# Editing a nanobody against glutaredoxin-2

The starting design is a 125-residue nanobody that sits against helices and loops of a mitochondrial-like glutaredoxin-2 from Styela clava.

Target: MDTVLMDSGLGFSIKMDKIEQFVNKEIKDNPVVVFSKSWCGYSGMAKTAFKDIGVKPKVIELDKIDDGAKIQQYLAKITGGNTVPRVFVHGKFIGGGSETRSMAKSGKLLELINKGA

Starting nanobody: QVQLVESGGGLVQAGGSLRLACIASGRTSSIKAMAWFRQAPGKEREFVAAINLKSGTTYYGESVKGRFTISRDNAKNTVYLQMNRLKPEDTAVYFCAAIRYPDDDPDEGGIEFFWGQGTQVTVSS

Modelled complex:
């Protein structure tokens, strides 16, 4: 695809396809994924919830990558919300930081991770 | 390899107490957390309690909160579950789980579960 086509609707469509492919692949390939912003308190809440139960999530810091805004836009489409974090376990969206912490406290988070293991 | 051996199960009357132990052996230095799960006949495996081995932070399922206490002895690679005020509905096979992630790729996420064989707890009314 040359640069001229990227200046058209076709170029935009191809770039969004790559964004969607990236997100879908990360969600598919990793048991736990946290789409995050490094400055966000709720994102930190989610990361802490996993750390406390001995789980290391795949963390994607949207504020530190060039396509972060486009990724967040796609995440909003597939999850129904445009906030961070967006947390996935075995390919399924489970919520943001508050939902993740609540699930950790009740043990539901470990149950979900184990079921897909 | 991590191997887990549970002990301390048995028959007890309602209102009584039991203390379960889970001893980890093998490559135990990479274990990040340990947990207890239980499974009654015909039911799905249920979370009971967990402890982070470094921080000591604990978590409890709603049905056992206030009655069960998880603790650790890192020197012995052992976690304990003190079960007080036992009820017939606590009757189950109790499984110890160890949780770690591979250390060979520090930038990648991961999780490994290791399970013991289970120990039977029976609470009579």
């Amino acid at each position: 695809m040359d640069t001229v086509l990227m200046d058209s609707g076709l170029g935009f469509s191809i770039k969004m396809d790559k964004i969607e492919q990236f997100v879908n692949k990360e969600i598919k390939d990793n048991p736990v994924v946290v789409f995050s912003k490094s400055w966000c308190g709720y994102s930190g809440m989610a990361k802490t919830a996993f750390k406390d139960i001995g789980v290391k999530p795949k963390v994607i810091e949207l504020d530190k990558i060039d396509d972060g805004a486009k990724i967040q836009q796609y995440l909003a489409k597939i999850t129904g919300g445009n906030t961070v974090p967006r947390v996935f376990v075995h390919g399924k969206f489970i919520g943001g930081g508050s939902e993740t912490r609540s699930m950790a406290k009740s043990g539901k988070l470990l149950e979900l991770i184990n079921k897909g293991a | 390899q991590v191997q887990l051996v549970e002990s301390g199960g048995g028959l007890v009357q309602a209102g009584g107490s039991l203390r379960l132990a889970c001893i980890a052996s093998g490559r135990t230095s990479s274990i990040k957390a340990m947990a207890w799960f239980r499974q009654a006949p015909g039911k799905e495996r249920e979370f009971v309690a967990a402890i982070n081995l470094k921080s000591g932070t604990t978590y409890y399922g709603e049905s056992v909160k206030g009655r069960f206490t998880i603790s650790r002895d890192n020197a012995k690679n052992t976690v304990y579950l003190q079960m007080n005020r036992l009820k017939p509905e606590d009757t189950a096979v109790y499984f110890c789980a160890a949780i770690r992630y591979p250390d060979d790729d520090p930038d990648e996420g991961g999780i490994e579960f290791f399970w013991g064989q289970g120990t039977q707890v029976t609470v009579s009314s």

Numbering runs sequentially along each chain, without an antibody scheme. The binder's CDR3 loop follows the target loop from Gly54 to Lys56, while CDR1 and CDR2 meet target Asp52 to Gly54. From the binder's framework, Phe47 rests near target Leu110, and Glu44 forms a salt bridge with target Lys115. All structures and binding changes here are computed predictions, not experimental observations.

## Trial 1: D107N

Q: Binder Asp107, in CDR3, grazes target Lys56 and Lys58. How would D107N change the interaction?

A: It is predicted to weaken it greatly. No reliable pose emerges. Removing a negative charge beside two lysines may cost electrostatic attraction.

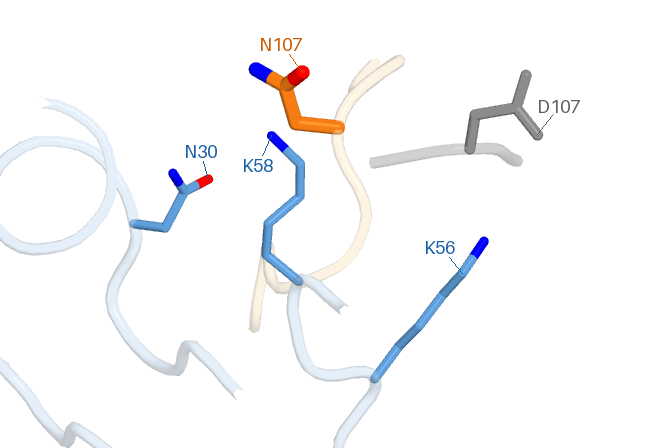
D107N overlaid on the earlier pose, with the old side chain gray, the new one orange, and target Asn30, Lys56 and Lys58 blue. Throughout, dashed lines are the polar contacts of just the one model drawn; the discussion ignores those that don't recur across predictions.

## Trial 2: I111G

Q: Binder Ile111, in CDR3, nestles against target Pro31, Val55 and Ile113. Would I111G hurt the binder's grip?

A: Yes, predicted binding falls sharply. The complex cannot be placed with confidence. Glycine probably leaves this hydrophobic patch uncovered and loosens the loop.

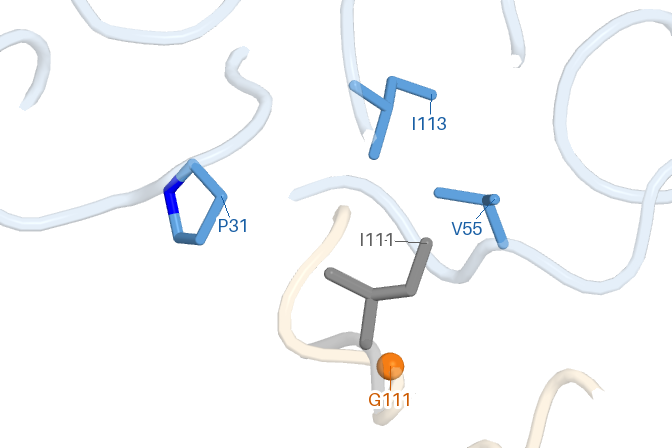
I111G overlaid on the earlier pose, beside target Pro31, Val55 and Ile113.

## Trial 3: A50W+Y101W

Q: Binder Ala50, in CDR2, brushes target Leu110, and binder Tyr101, in CDR3, lies against target Val55 and Lys56. Does A50W+Y101W strengthen, weaken or preserve binding?

A: Weakens it greatly, by the computed estimate. The pose is uncertain. Either bulky tryptophan could crowd the interface.

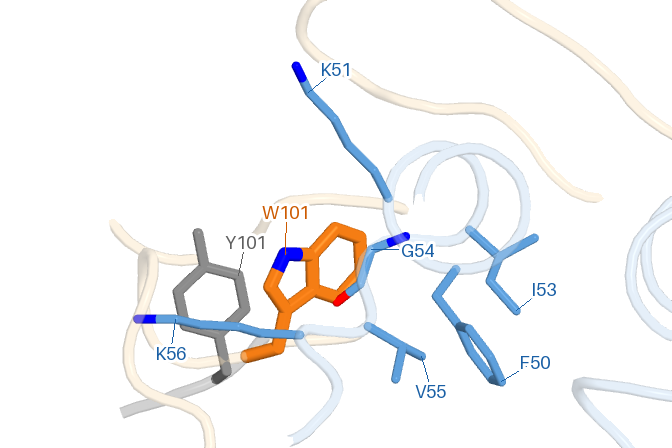
Y101W overlaid on the earlier pose, near target Gly54, Val55 and Lys56.

## Trial 4: D107F+G109P

Q: In the binder's CDR3, Asp107 skims target Lys56 and Lys58, and Gly109 skims those and Pro57. Is D107F+G109P a gain or a loss?

A: A large predicted loss. No dependable pose results. Losing the acid may again matter, although the two edits are not separated.

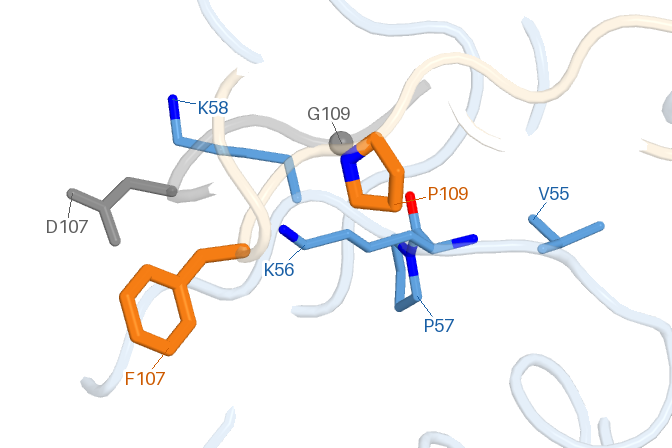
D107F+G109P overlaid on the earlier pose, along target Val55 to Lys58.

## Trial 5: T57H+E108D

Q: Binder Thr57, in CDR2, has no lasting target contact, and binder Glu108, in CDR3, just reaches target Lys56. Does T57H+E108D raise, lower or preserve binding?

A: It lowers predicted binding steeply. The placement is unreliable, and the sparse original contacts do not explain why.

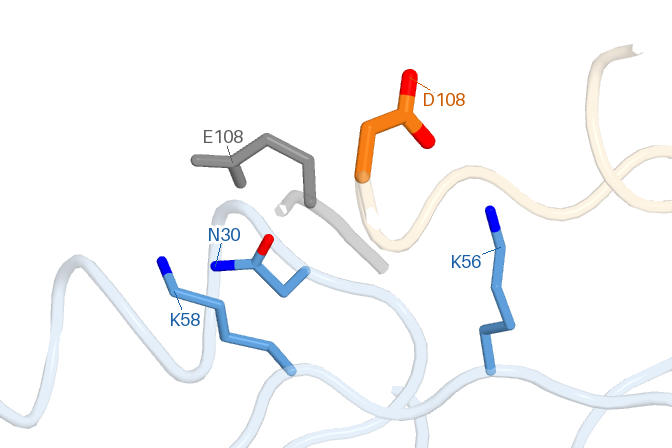
E108D near target Asn30, Lys56 and Lys58.

## Trial 6: G109P+I111V

Q: Binder Gly109 lightly touches target Lys56 to Lys58, while binder Ile111 meets target Pro31, Val55 and Ile113. How would G109P+I111V change the interaction?

A: It is predicted to strengthen it greatly, and both edits enter the parent sequence, the best design so far. Pro109 rests on target Lys58, and Val111 keeps only target Val55. Proline may stiffen CDR3 while valine preserves some hydrophobic contact, but the gain belongs to the pair.

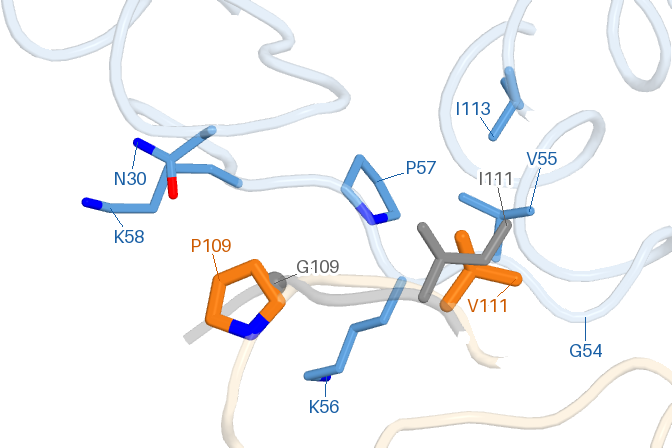
G109P+I111V beside target Val55, Lys58 and Ile113.

## Trial 7: G110D

Q: Binder Gly110, in CDR3, shares a backbone-to-backbone hydrogen bond with target Lys56. Would G110D hurt the grip?

A: Yes, modelled binding is far weaker. No trustworthy pose remains. Despite the nearby target lysines, this position may need glycine's small size or backbone freedom more than a charge.

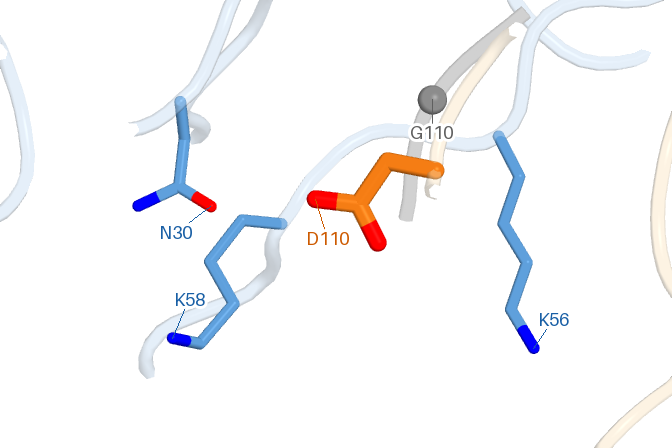
G110D near target Asn30, Lys56 and Lys58.

## Trial 8: Y59V+Y101F

Q: Binder Tyr59, in CDR2, covers target Ile53, Ala104 and Lys105, and binder Tyr101 lines target Gly54 to Lys56. Does Y59V+Y101F strengthen, weaken or preserve binding?

A: Weakens it severely, by this prediction. The pose is unresolved. Valine probably cannot span what the aromatic ring covers, though the hydroxyl lost at binder position 101 may also count.

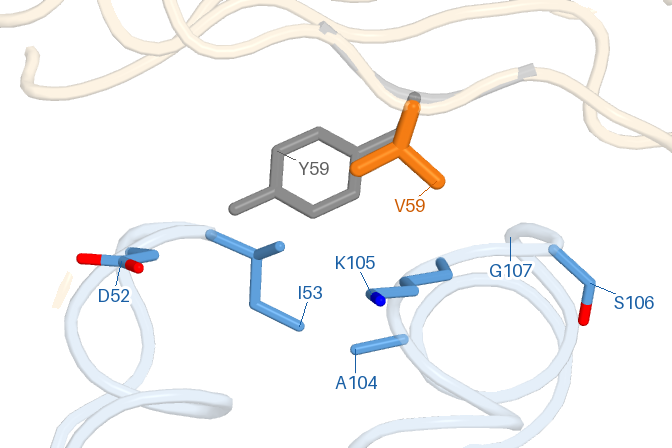
Y59V overlaid on the earlier pose, near target Ile53, Ala104 and Lys105.

## Trial 9: I31T+E112K

Q: Neither Ile31 in the binder's CDR1 nor Glu112 in its CDR3 steadily touches the target. Is I31T+E112K a gain or a loss?

A: A predicted gain, and both edits join the parent sequence. Neither new residue makes a steady contact, so the contacts leave this unexplained.

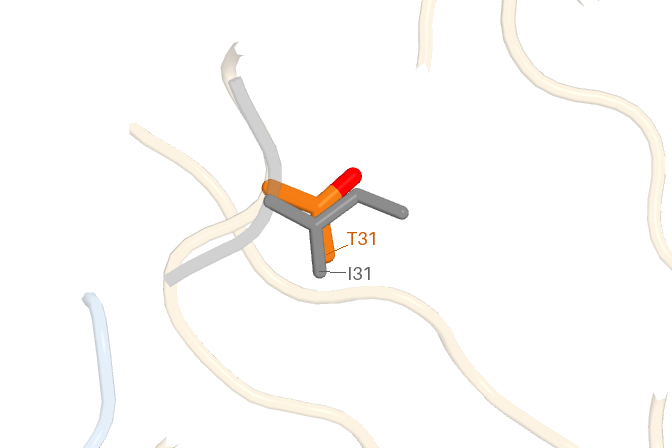
I31T, with no target residue close enough to draw.

## Trial 10: A33L

Q: Binder Ala33, in CDR1, sits against target Ile53. Does A33L raise, lower or preserve binding?

A: It raises predicted binding and is carried forward. Leu33 still meets target Ile53, while binder Ile99 loses its packing against target Leu110. The larger nonpolar side chain likely fills this hydrophobic spot better.

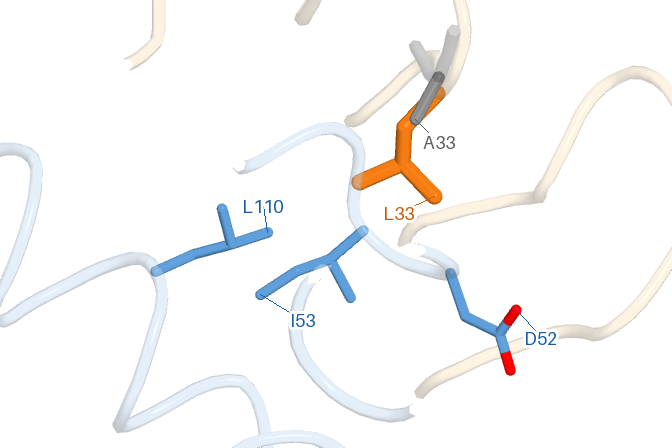
A33L beside target Asp52, Ile53 and Leu110.

## Trial 11: L33A+P109G

Q: Binder Leu33 contacts target Ile53, and binder Pro109 contacts target Lys58. How would L33A+P109G change the interaction?

A: It is expected to weaken it greatly. Ala33 keeps target Ile53 and binder Ile99 regains target Leu110, but Gly109 only grazes target Lys56 to Lys58. The loss exceeds the gain from A33L alone, suggesting that the proline also contributes.

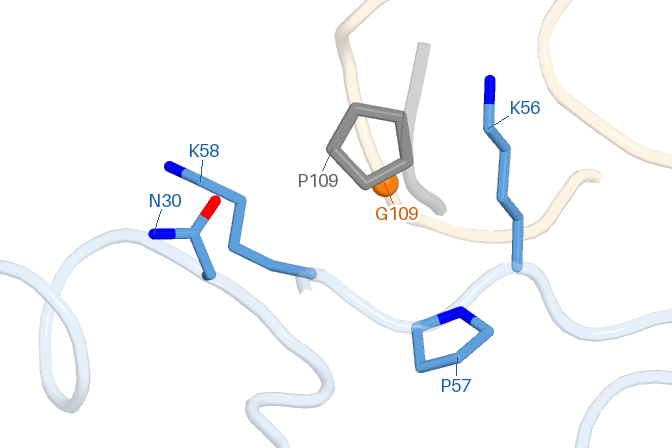
P109G near target Lys56, Pro57 and Lys58.

## Trial 12: V111P

Q: Binder Val111 leans on target Val55. Would V111P hurt the grip?

A: Yes, predicted binding drops sharply. Pro111 meets target Ile113 instead, and binder Tyr101 picks up target Lys51. Leaving target Val55, or constraining the backbone here, probably outweighs those additions.

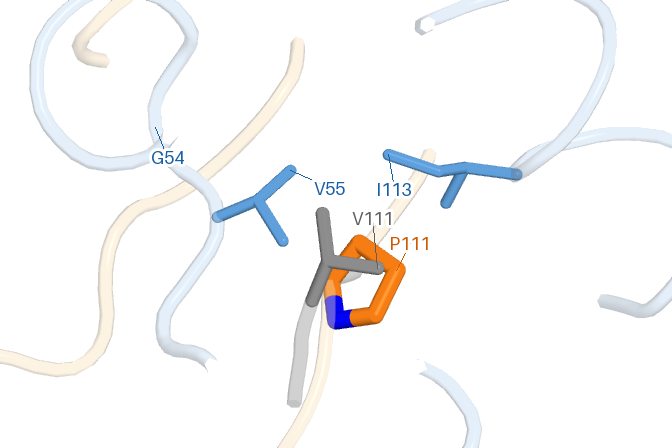
V111P beside target Gly54, Val55 and Ile113.

## Trial 13: I99L+R100P

Q: In the binder's CDR3, Ile99 presses on target Gly54, which binder Arg100 only brushes. Does I99L+R100P strengthen, weaken or preserve binding?

A: Weakens it greatly, as computed. Leu99 and Pro100 make only glancing contacts, and binder Tyr101 loses its hold on target Gly54 to Lys56. New contacts from binder Lys32, Pro102 and Val111 do not compensate. The pair seems to reshape CDR3.

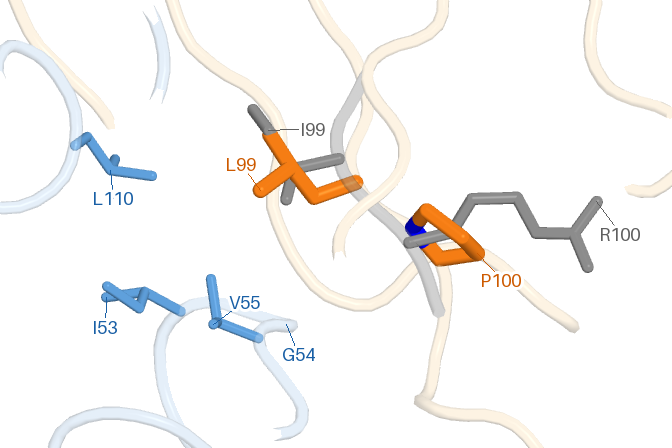
I99L+R100P near target Ile53, Gly54, Val55 and Leu110.

## Trial 14: N52Y+G110D

Q: Binder Asn52, in CDR2, hydrogen-bonds to the backbone of target Asp52, as binder Gly110 does to that of target Lys56. Is N52Y+G110D a gain or a loss?

A: A large modelled loss. No convincing pose appears. G110D is already damaging alone, so the tyrosine's share is unknown.

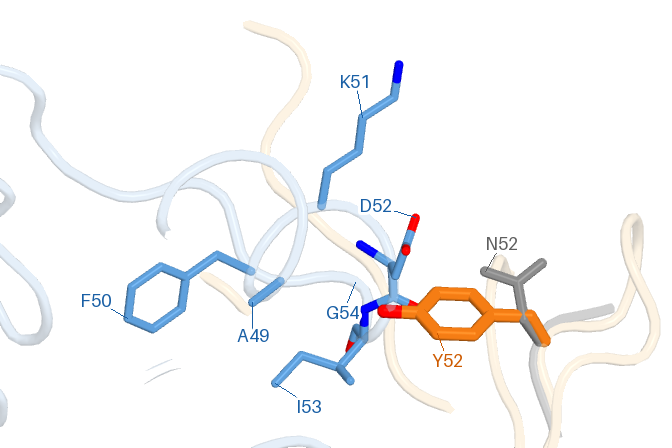
N52Y overlaid on the earlier pose, near target Lys51, Asp52 and Ile53.

## Trial 15: G110Q

Q: Binder Gly110 holds target Lys56 through backbone atoms alone. Does G110Q raise, lower or preserve binding?

A: It lowers predicted binding. Gln110 keeps that bond, adds hydrogen bonds to the backbones of target Val32 and Lys56, and lies against both and Pro57. Other contacts appear too, but binder Pro109 leaves target Lys58. Accommodating a side chain may shift the loop at a cost that extra contacts cannot repay.

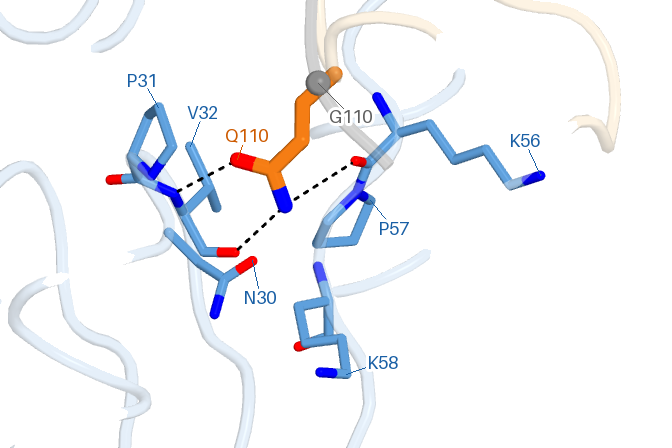
G110Q among target Val32, Lys56, Pro57 and Lys58.

## Trial 16: I99R

Q: Binder Ile99 rests on target Gly54. How would I99R change the interaction?

A: It is predicted to weaken it greatly. Arg99 hydrogen-bonds to the backbones of target Ile53 and Gly54. Despite further new contacts, binder Tyr101 loses target Val55 and Lys56, and binder Phe47 loses target Ser106. A long, charged side chain probably fits poorly in this largely nonpolar site.

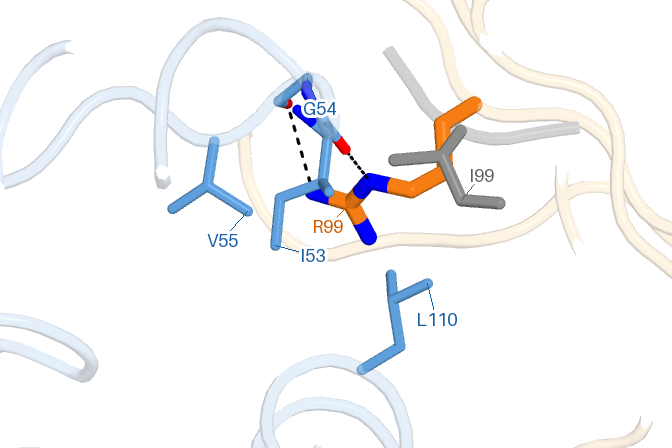
I99R near target Ile53, Gly54, Val55 and Leu110.

## What this target wants

The best design carries I31T+A33L+G109P+I111V+E112K. It is predicted to bind far better than the start, with a confidently modelled interface.

Final nanobody: QVQLVESGGGLVQAGGSLRLACIASGRTSSTKLMAWFRQAPGKEREFVAAINLKSGTTYYGESVKGRFTISRDNAKNTVYLQMNRLKPEDTAVYFCAAIRYPDDDPDEPGVKFFWGQGTQVTVSS

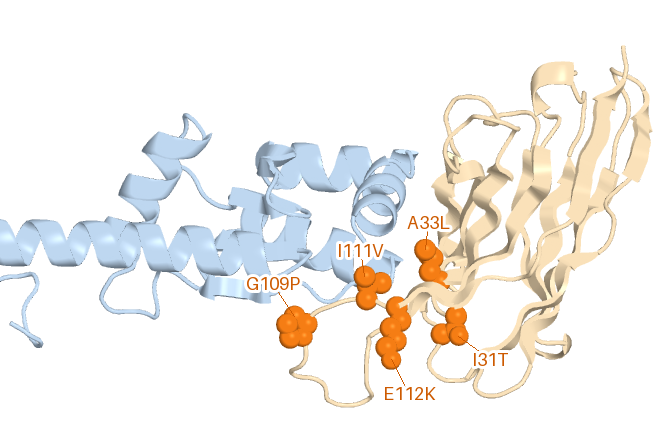
The whole final complex, with the target pale blue, the binder pale orange, and side chains that differ from the start as orange spheres.

The predictions favor a CDR3 that closely follows target Gly54 to Lys58. On the binder, that means nonpolar Ile99, Tyr101 lying along the target loop, Gly110 making its backbone bond, and Pro109 paired with compact, hydrophobic Val111. They also favor keeping binder Asp107 near the target lysines and placing leucine at binder position 33 against target Ile53. I31T+E112K helps for reasons the contacts do not show.

Around this core, the binder's aromatic Phe47, Tyr59, Phe113 and Trp115 cover the target stretch from Ala104 to Asn114, while binder Glu44 and Asn52 supply polar links. None of these is tested alone.

The predictions disfavor aspartate or glutamine at binder position 110, glycine or proline at 111, arginine at 99, and the double tryptophan edit. Added contacts do not appear to pay when they pull CDR3 off the target residues it already holds.